Scientist: The target is a HEPN domain-containing protein from bacteria.
Target sequence: MAKLAQAWQRSSREDFKVAKSLFDNKHYAYCLFFCHLAVEKALKRIYLLRQQKLPPFVHNLVRIADESGLQLDNALRMDLQELTTFNIKARYEIVKAQFHRQANKSYTQKWPTRSTEILNLLKKAR
Starting binder, a 70-residue minibinder: MTLKEKVKLAIKDAFKLVSIVRSQGVRSEEELRELLIDFLPDSFPIILLEEKNEEENSGNSKGSKKKKKN

Structure prediction before any mutation:
């Protein structure tokens, strides 16, 4: 339990470092994908600590947060909803070209900042 | 686009991501394998199953689509 929670916290930090590096190298869609991964692992850690069982094997951040017992205000819920779409859009060719056009610097640059705020909040929510 | 073309593109894209992440210098081979698996479309098995069913059950209606585009 404690080893898995610590592993998710470490992996979340490393994924977020990758997200920031991808932003700096202008890989904006992949930056957004790693923002999702970082937050997902932070939420799975919270799920494990609160529910004392393995979280569901899913990428839907709102579902992980809700089932963990974490209370989401409306702003955080909307952020998690949008972050969840980055995982899907980055992987599926049907929408990938559209997503790469949408994920320019202007759109993407807010998400490392928002992800920092979310990760800090989740660290406190233990 | 054909099923084969979709699979080739998904694999090509997954290896491109892995190559970029490997240049960061922090991932073990196990972590890169997990990333590759996580990045591949969840729909691969579903797409393959649907293609087989359509060949065997031509004229059978599919479930309703949730979206018209994308």
């Amino acid at each position: 339990m404690a080893k898995l929670a610590q592993a998710w916290q470490r992996s979340s930090r490393e994924d977020f470092k990758v997200a920031k590096s991808l932003f700096d190298n202008k890989h904006y869609a992949y930056c957004l994908f790693f923002c999702h991964l970082a937050v997902e692992k932070a939420l799975k850690r919270i799920y494990l600590l609160r529910q004392q069982k393995l979280p569901p094997f899913v990428h839907n951040l709102v579902r992980i947060a809700d089932e963990s017992g974490l209370q989401l205000d409306n702003a955080l819920r909307m952020d998690l909803q949008e972050l969840t779409t980055f995982n899907i859009k980055a992987r599926y060719e049907i929408v990938k070209a559209q997503f790469h056009r949408q994920a320019n610097k202007s759109y993407t640059q807010k998400w490392p900042t928002r992800s920092t705020e979310i990760l800090n909040l989740l660290k406190k929510a233990r | 686009m054909t099923l084969k073309e979709k699979v080739k593109l998904a694999i090509k894209d997954a290896f491109k991501l892995v190559s970029i992440v490997r240049s960061q210098g922090v991932r073990s081979e196990e972590e890169l394998r997990e990333l590759l698996i996580d990045f591949l479309p969840d729909s691969f098995p579903i797409i393959l199953l649907e293609e087989k069913n359509e060949e065997e059950n031509s004229g059978n209606s599919k479930g309703s689509k949730k979206k018209k585009k994308n």
Both the complexes we discuss and the verdicts on binding come from computer modelling; none of it has been measured. First step: I20Q+F39K+S43L, with Ile20 in the binder's helix 1 and Phe39 and Ser43 in its helix 2. Before I put it on the order sheet, tell me: does it hurt binding to the target?

Colleague: Yes, predicted binding suffers, so the starting design stays the incumbent. The model can't place either version reliably on the target, so contacts don't explain the result. Two of the mutations swap a greasy side chain for a polar or charged one, but they came with a third, and none can be singled out.

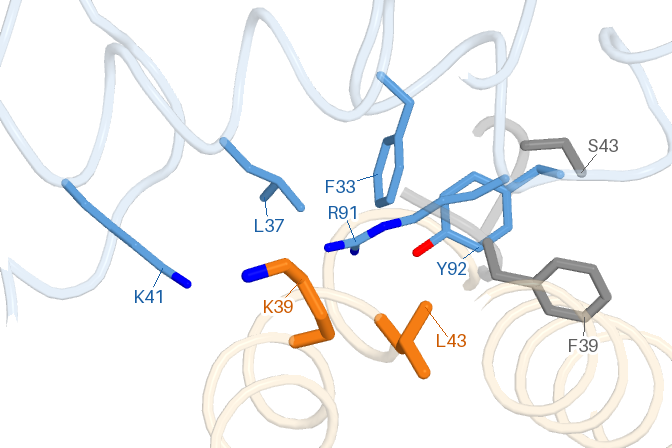
The F39K and S43L mutations in close-up, old side chains gray, new ones orange, and target residues, including Phe33, Lys41 and Tyr92, blue. In every panel, a dashed line is a polar contact in that particular model; the text goes by what most predictions agree on, which may be fewer bonds.

Scientist: Next, Q24K alone, near the end of helix 1. It trades a neutral polar side chain for a positive one. Is the Q24K variant going to bind the target worse?

Colleague: Yes, worse, by the prediction, and the incumbent is unchanged. As the only mutation, the lysine carries the blame. Why is open: neither version has a dependable placement to read contacts from.

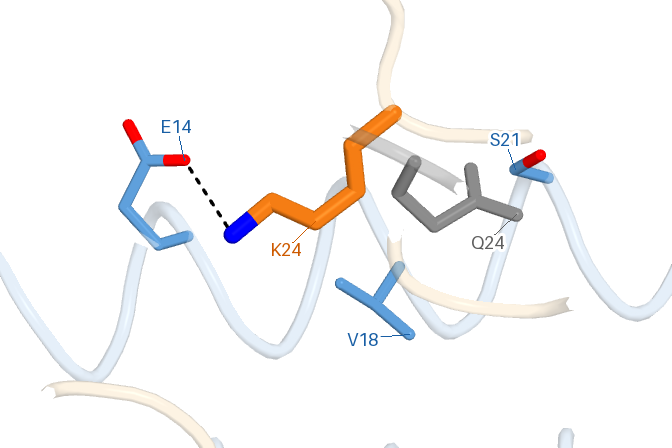
Q24K in close-up, with target residues Glu14, Val18 and Ser21.

Scientist: Choose one label for D38E+L40Y+N70Q: beneficial, detrimental, or neutral. Asp38 and Leu40 are in helix 2, Asn70 at the C-terminal end.

Colleague: Detrimental, as predicted, so none of the three is kept. D38E and N70Q only lengthen a side chain, while L40Y adds a bulky aromatic ring. Again the modelled placements are too uncertain to say which one matters.

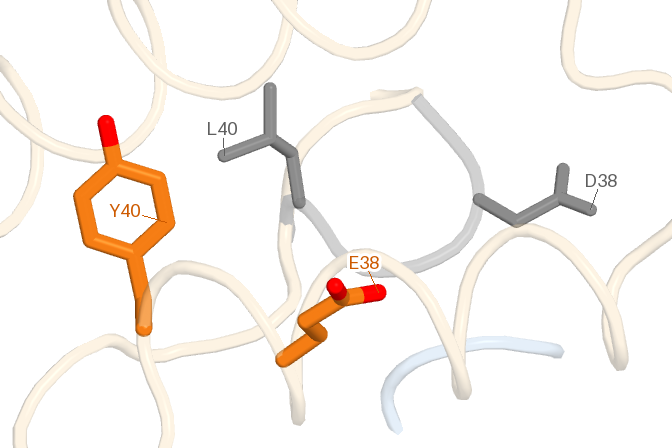
L40Y and D38E in close-up, with no target residue near enough to be drawn.

Scientist: Before I put D13E+D38E+L40Y+P41E on the order sheet, tell me: does it hurt binding? It repeats two of those mutations, lengthens Asp13 in helix 1 and puts a negative charge at position 41 in helix 2.

Colleague: Yes, binding is predicted to suffer, and the starting design remains the incumbent. D38E+L40Y has now appeared in two losing sets, which is a reason for caution but not proof against either. No reliable contacts are available to explain the drop.

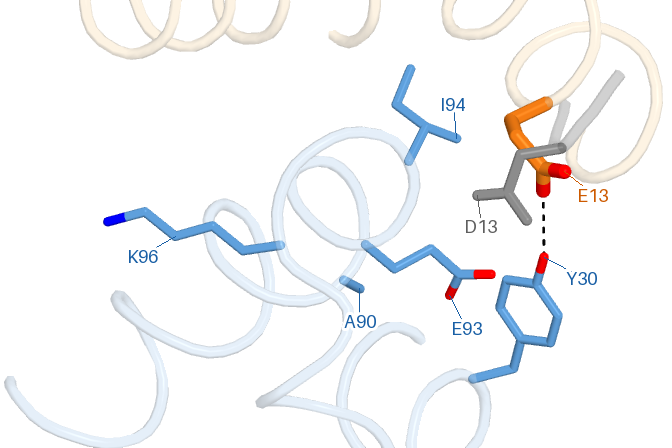
D13E in close-up, with target residues including Tyr30, Glu93 and Lys96.

Scientist: Now E31R alone, early in helix 2, turning a negative side chain into a positive one. Is this variant going to bind the target worse?

Colleague: No, better, according to the prediction, and E31R becomes the incumbent. The model now places the binder with confidence. Arg31 forms salt bridges with the target's Glu14 and Asp15, at the cost of sitting near the target's Lys41, which is also positive. The likely reason is charge: this patch of the target is mostly acidic, so a positive side chain suits it better than glutamate.

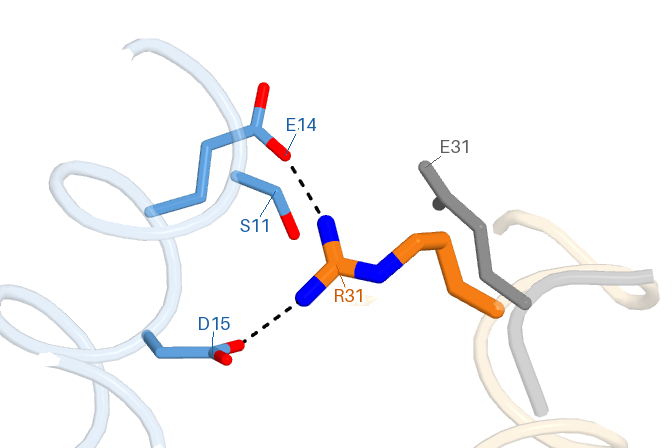
E31R in close-up, with target residues Ser11, Glu14 and Asp15.

Scientist: With Arg31 in place, choose one label for F39H+D42A+N70D: beneficial, detrimental, or neutral.

Colleague: Detrimental, in the prediction; the incumbent stands. In it, Phe39 lies against the target's Tyr30, Phe33, Ala90 and Arg91, and the backbone of Asp42 hydrogen-bonds to Tyr92. Asn70 has no lasting contact. The variant loses its dependable placement. Histidine is smaller and more polar than phenylalanine, which may suit that greasy surface less, but D42A could share the blame.

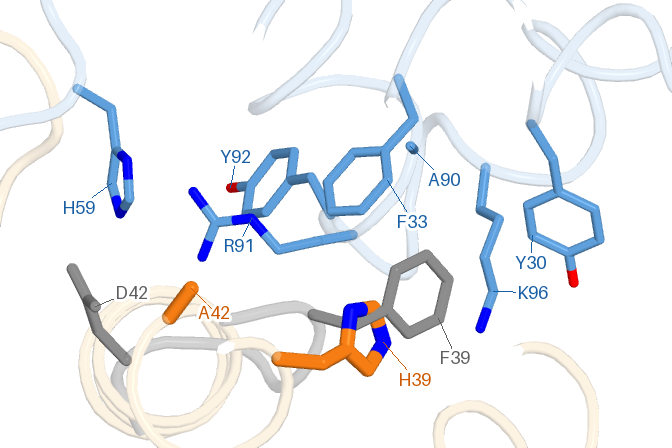
F39H and D42A in close-up, with target residues including Tyr30, Phe33, His59 and Arg91.

Scientist: Before I put P41Q+D42N+N70T on the order sheet, tell me: does it hurt binding to the target?

Colleague: No, it's predicted to be essentially neutral, so the incumbent keeps its own residues. Pro41 gives up its contact with the target's Tyr92, and Gln41 finds no replacement. Asn42 gains a hydrogen bond to His59 and rests against His59 and Arg91, while the Asp42 backbone bond to Tyr92 goes. The binder also shifts, costing Phe39 its contact with Ala90 and Leu40 a backbone hydrogen bond to Arg91. Gains and losses may roughly cancel.

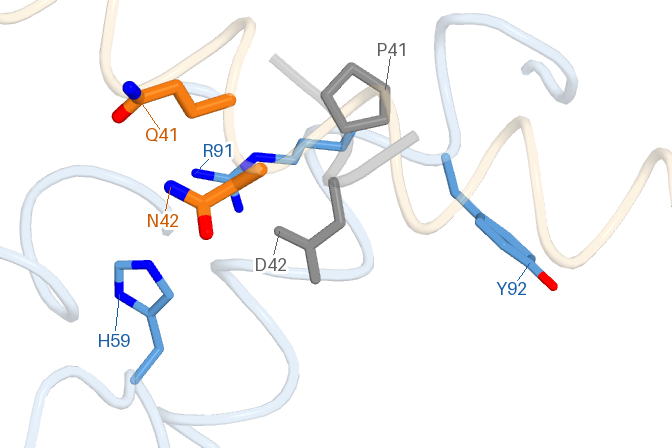
D42N and P41Q in close-up, with target residues His59, Arg91 and Tyr92.

Scientist: K68Q, alone, removes a positive charge from the C-terminal tail. Is the K68Q variant going to bind the target worse?

Colleague: No, about equally well, by the prediction, and Lys68 stays in the incumbent. Neither side chain has a lasting contact with the target, which probably explains why the swap matters so little.

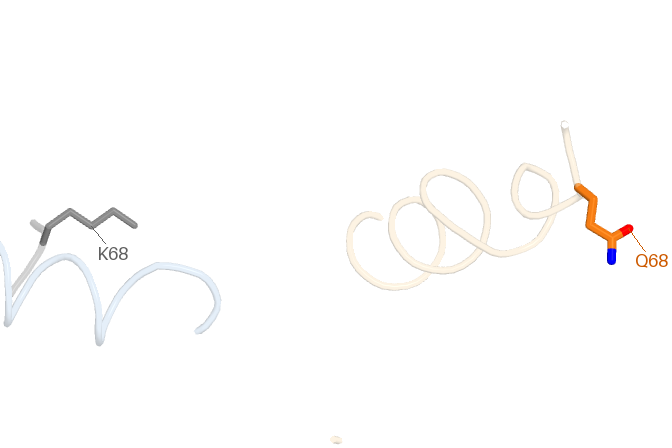
K68Q in close-up, with no target residue near enough to be drawn.

Scientist: Choose one label for D13Y+L17N+K69M: beneficial, detrimental, or neutral. The first two are in helix 1, the third in the tail.

Colleague: Detrimental, as predicted, and all three are dropped. In the incumbent, Asp13 makes a salt bridge with the target's Lys96, and Leu17 packs against Tyr30. Tyrosine cannot replace that negative charge, and asparagine is more polar than leucine, so either change could plausibly hurt. The variant has no reliable placement to settle it.

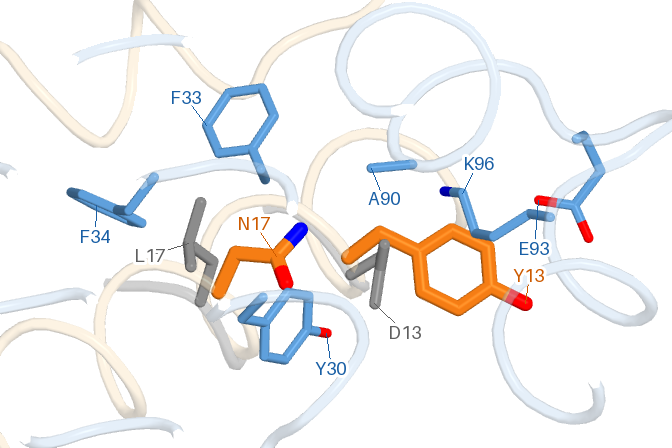
L17N and D13Y in close-up, with target residues including Tyr30, Phe34, Glu93 and Lys96.

Scientist: Before I put K16I+I20M+K67N on the order sheet, tell me: does it hurt binding? Positions 16 and 20 are in helix 1, position 67 in the tail.

Colleague: Yes, predicted binding suffers; the incumbent stays. Its Lys16 only grazes the target's Tyr30, whereas Ile20 packs against His27 and Tyr30. Lys67 touches nothing steadily. Ile20 has the most contact to lose, yet methionine is greasy too, so the contacts don't really explain this result.

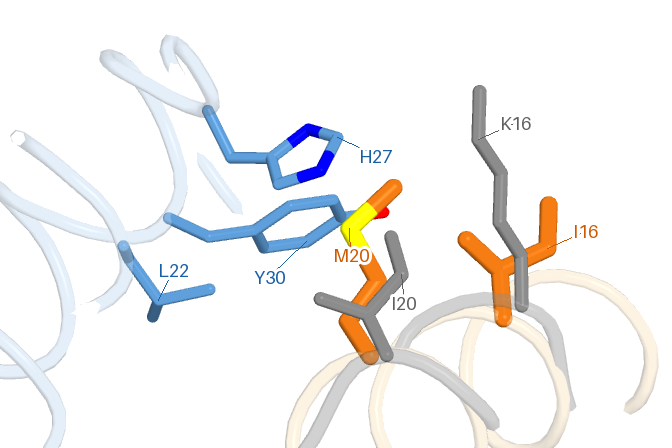
I20M and K16I in close-up, with target residues Leu22, His27 and Tyr30.

Scientist: L17V+F39M+K69N keeps greasy side chains at 17 and 39 but changes their shape. Is this variant going to bind the target worse?

Colleague: Yes, worse, the prediction says, so Leu17 and Phe39 remain. Leu17 sits on the target's Tyr30; Phe39 covers Tyr30, Phe33, Ala90 and Arg91. Valine is smaller than leucine, and methionine lacks phenylalanine's ring, so being greasy may not be enough here. The two effects can't be separated.

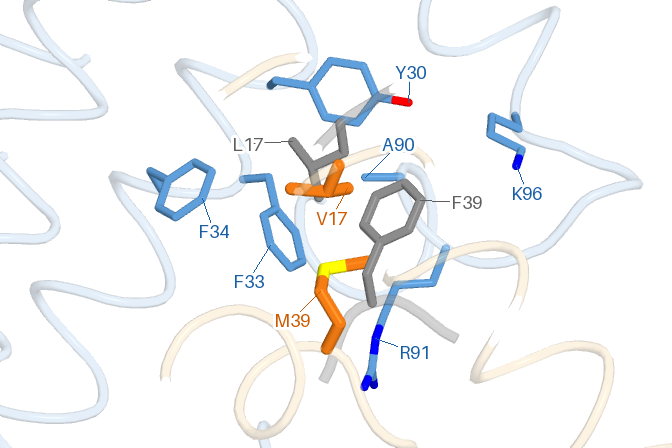
F39M and L17V in close-up, with target residues including Tyr30, Phe33, Ala90 and Arg91.

Scientist: Choose one label for I20S+K67Q+K69E: beneficial, detrimental, or neutral.

Colleague: Detrimental, in the prediction, and the incumbent is still the E31R design. Ile20 packs on the target's His27 and Tyr30; serine is small and polar, so it probably covers them poorly. The two tail lysines have no steady contact to lose, though they changed at the same time.

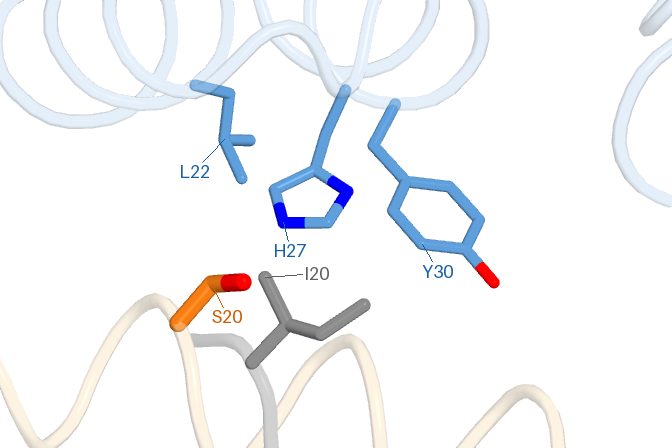
I20S in close-up, with target residues Leu22, His27 and Tyr30.

Scientist: Before I put Q24T+R27Y+K68R on the order sheet, tell me: does it hurt binding? Position 24 ends helix 1, 27 is in the loop after it, and 68 is in the tail.

Colleague: No, it's predicted to help, and by a large margin. All three join E31R in the new incumbent. Arg27 had no steady contact; Tyr27 packs against the target's Glu14, Val18 and Phe34 and hydrogen-bonds to Asp15. Nearby, Val26 now packs on Glu14, Lys17 and Val18. Thr24 keeps its contact with Ser21 but gives up Gln24's hydrogen bonds to Ser21 and Asn25, and Arg31 loses its salt bridge with Glu14. The new aromatic contacts are the likeliest source of the gain, though Tyr27 wasn't tested alone.

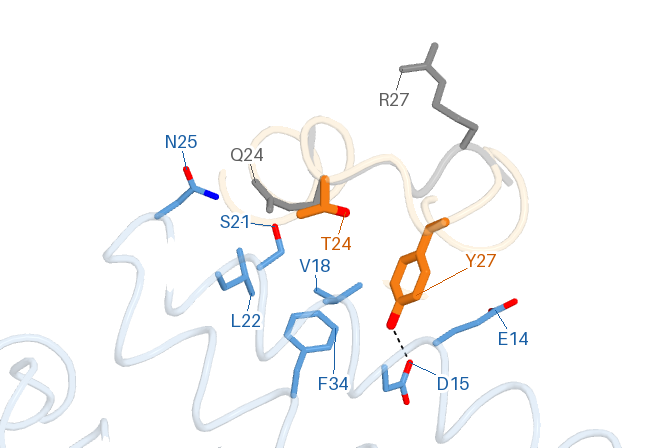
Q24T and R27Y in close-up, with target residues including Glu14, Asp15, Val18 and Phe34.

Scientist: Is the K6R+P41I+I46L+K69L variant going to bind the target worse?

Colleague: No, better, by the prediction, and all four mutations are carried forward. The binder shifts, and Leu46 now packs on the target's Arg91 and Tyr92, where Ile46 had no steady contact. Arg31 recovers its salt bridge with Glu14 and adds a hydrogen bond to Ser11. In exchange, Pro41's contact with Tyr92 is gone, as are backbone hydrogen bonds from Leu40 and Asp42. Leu46 may contribute to the gain, but no single mutation can claim it.

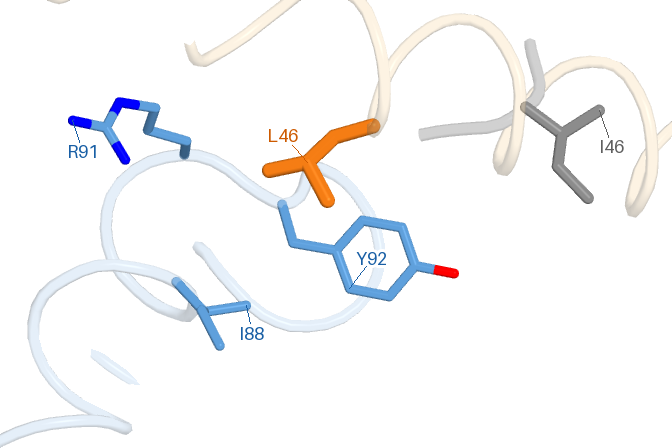
I46L in close-up, with target residues Ile88, Arg91 and Tyr92.

Scientist: Choose one label for L9V+V26P+D42E: beneficial, detrimental, or neutral.

Colleague: Detrimental, and the predicted drop is large; the incumbent stays. Val26 packs on the target's Glu14, Lys17 and Val18, while Pro26 holds none of them. Glu42 trades Asp42's contacts with His59 and Arg91 for others, including Asn87, and ends up near the target's Glu40, also negative. Tyr27 loses its hydrogen bond to Asp15 as well. Losing the Val26 contacts and gaining that repulsion could both contribute; Val9 still makes only light contact, as Leu9 did.

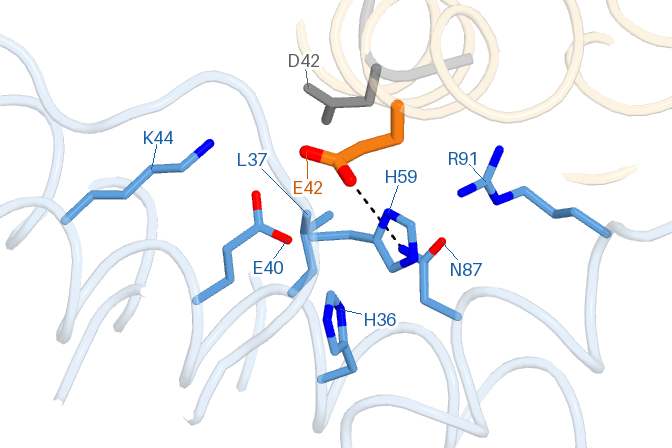
D42E in close-up, with target residues including Glu40, His59, Asn87 and Arg91.

Scientist: Before I put K16F+P45E+E55R on the order sheet, tell me: does it hurt binding? Position 16 is in helix 1, the others in helix 2.

Colleague: No, it's predicted to help, and all three enter the incumbent. Lys16 barely reached the target's Tyr30; Phe16 packs against it, which probably suits an aromatic neighbor better. Positions 45 and 55 have no steady contact before or after. Ile20 also gains Leu22, while Thr24 loses it.

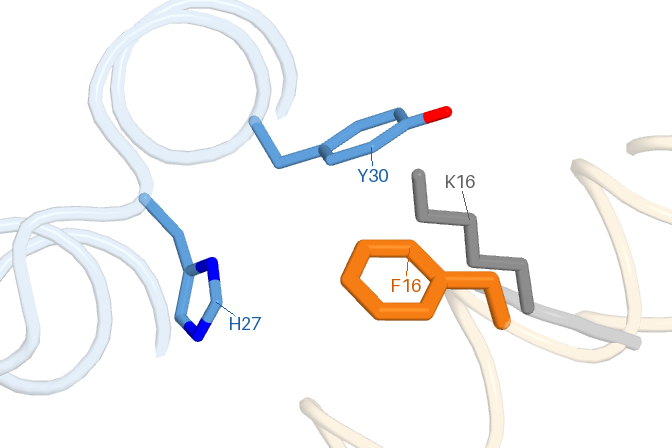
K16F in close-up, with target residues His27 and Tyr30.

Scientist: K66L, alone, puts a greasy side chain in the tail. Is the K66L variant going to bind the target worse?

Colleague: No, about equally well, as predicted, so Lys66 stays. Neither residue holds on to the target, which fits the lack of effect.

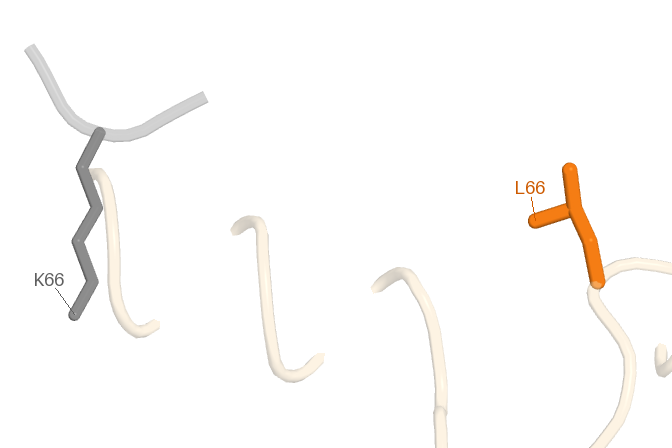
K66L in close-up, with no target residue near enough to be drawn.

Scientist: So which design is the overall best?

Colleague: The incumbent from the K16F+P45E+E55R step, predicted to bind far better than the starting design.
Final binder sequence: MTLKERVKLAIKDAFFLVSIVRSTGVYSEERLRELLIDFLIDSFELILLEEKNERENSGNSKGSKKKRLN

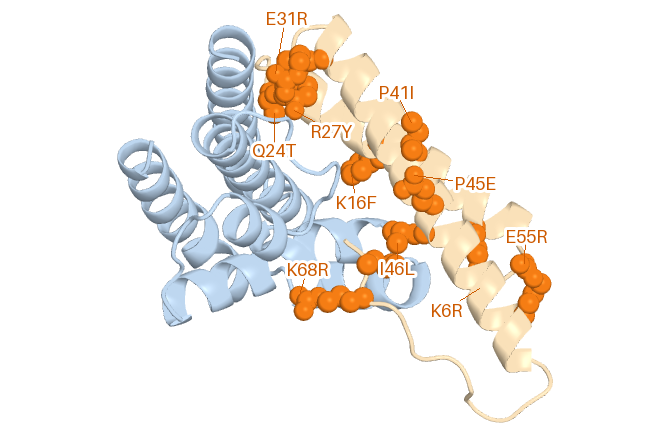
The whole final complex, target pale blue and binder pale orange, with side chains that differ from the start shown as orange spheres.

Scientist: What does this target want from a binder?

Colleague: The predictions favor a greasy face on helix 1: Phe16, Leu17 and Ile20 against the target's Tyr30, with Ile20 also reaching Leu22 and His27. Every replacement tried at 17 and 20 sits in a losing set, so keep those two, even though none was tested alone.

Around the target's Glu14 and Asp15, they favor a positive side chain at 31, the one gain isolated to a single mutation. Tyr27 and Val26 pack beside it; avoid proline at 26, with the caveat that it was tried alongside other changes. At 24, threonine belongs to a winning set, while lysine alone did worse in the starting design.

On helix 2, keep the large aromatic Phe39 against Phe33 and Arg91: lysine, histidine and methionine all came in losing sets. Leu46 suits Arg91 and Tyr92. Asp42 bonds with His59 and Arg91; asparagine was tolerated in a neutral set, but alanine and the longer glutamate came in losing ones. Asp13 is worth keeping opposite Lys96, since glutamate and tyrosine both appeared in losing sets.

The tail matters less. Single changes at 66 and 68 were neutral, although Leu69 and Asn70 do touch Ile88 and Asn60 in the final model. Effort is better spent on the two helices and the loop between them.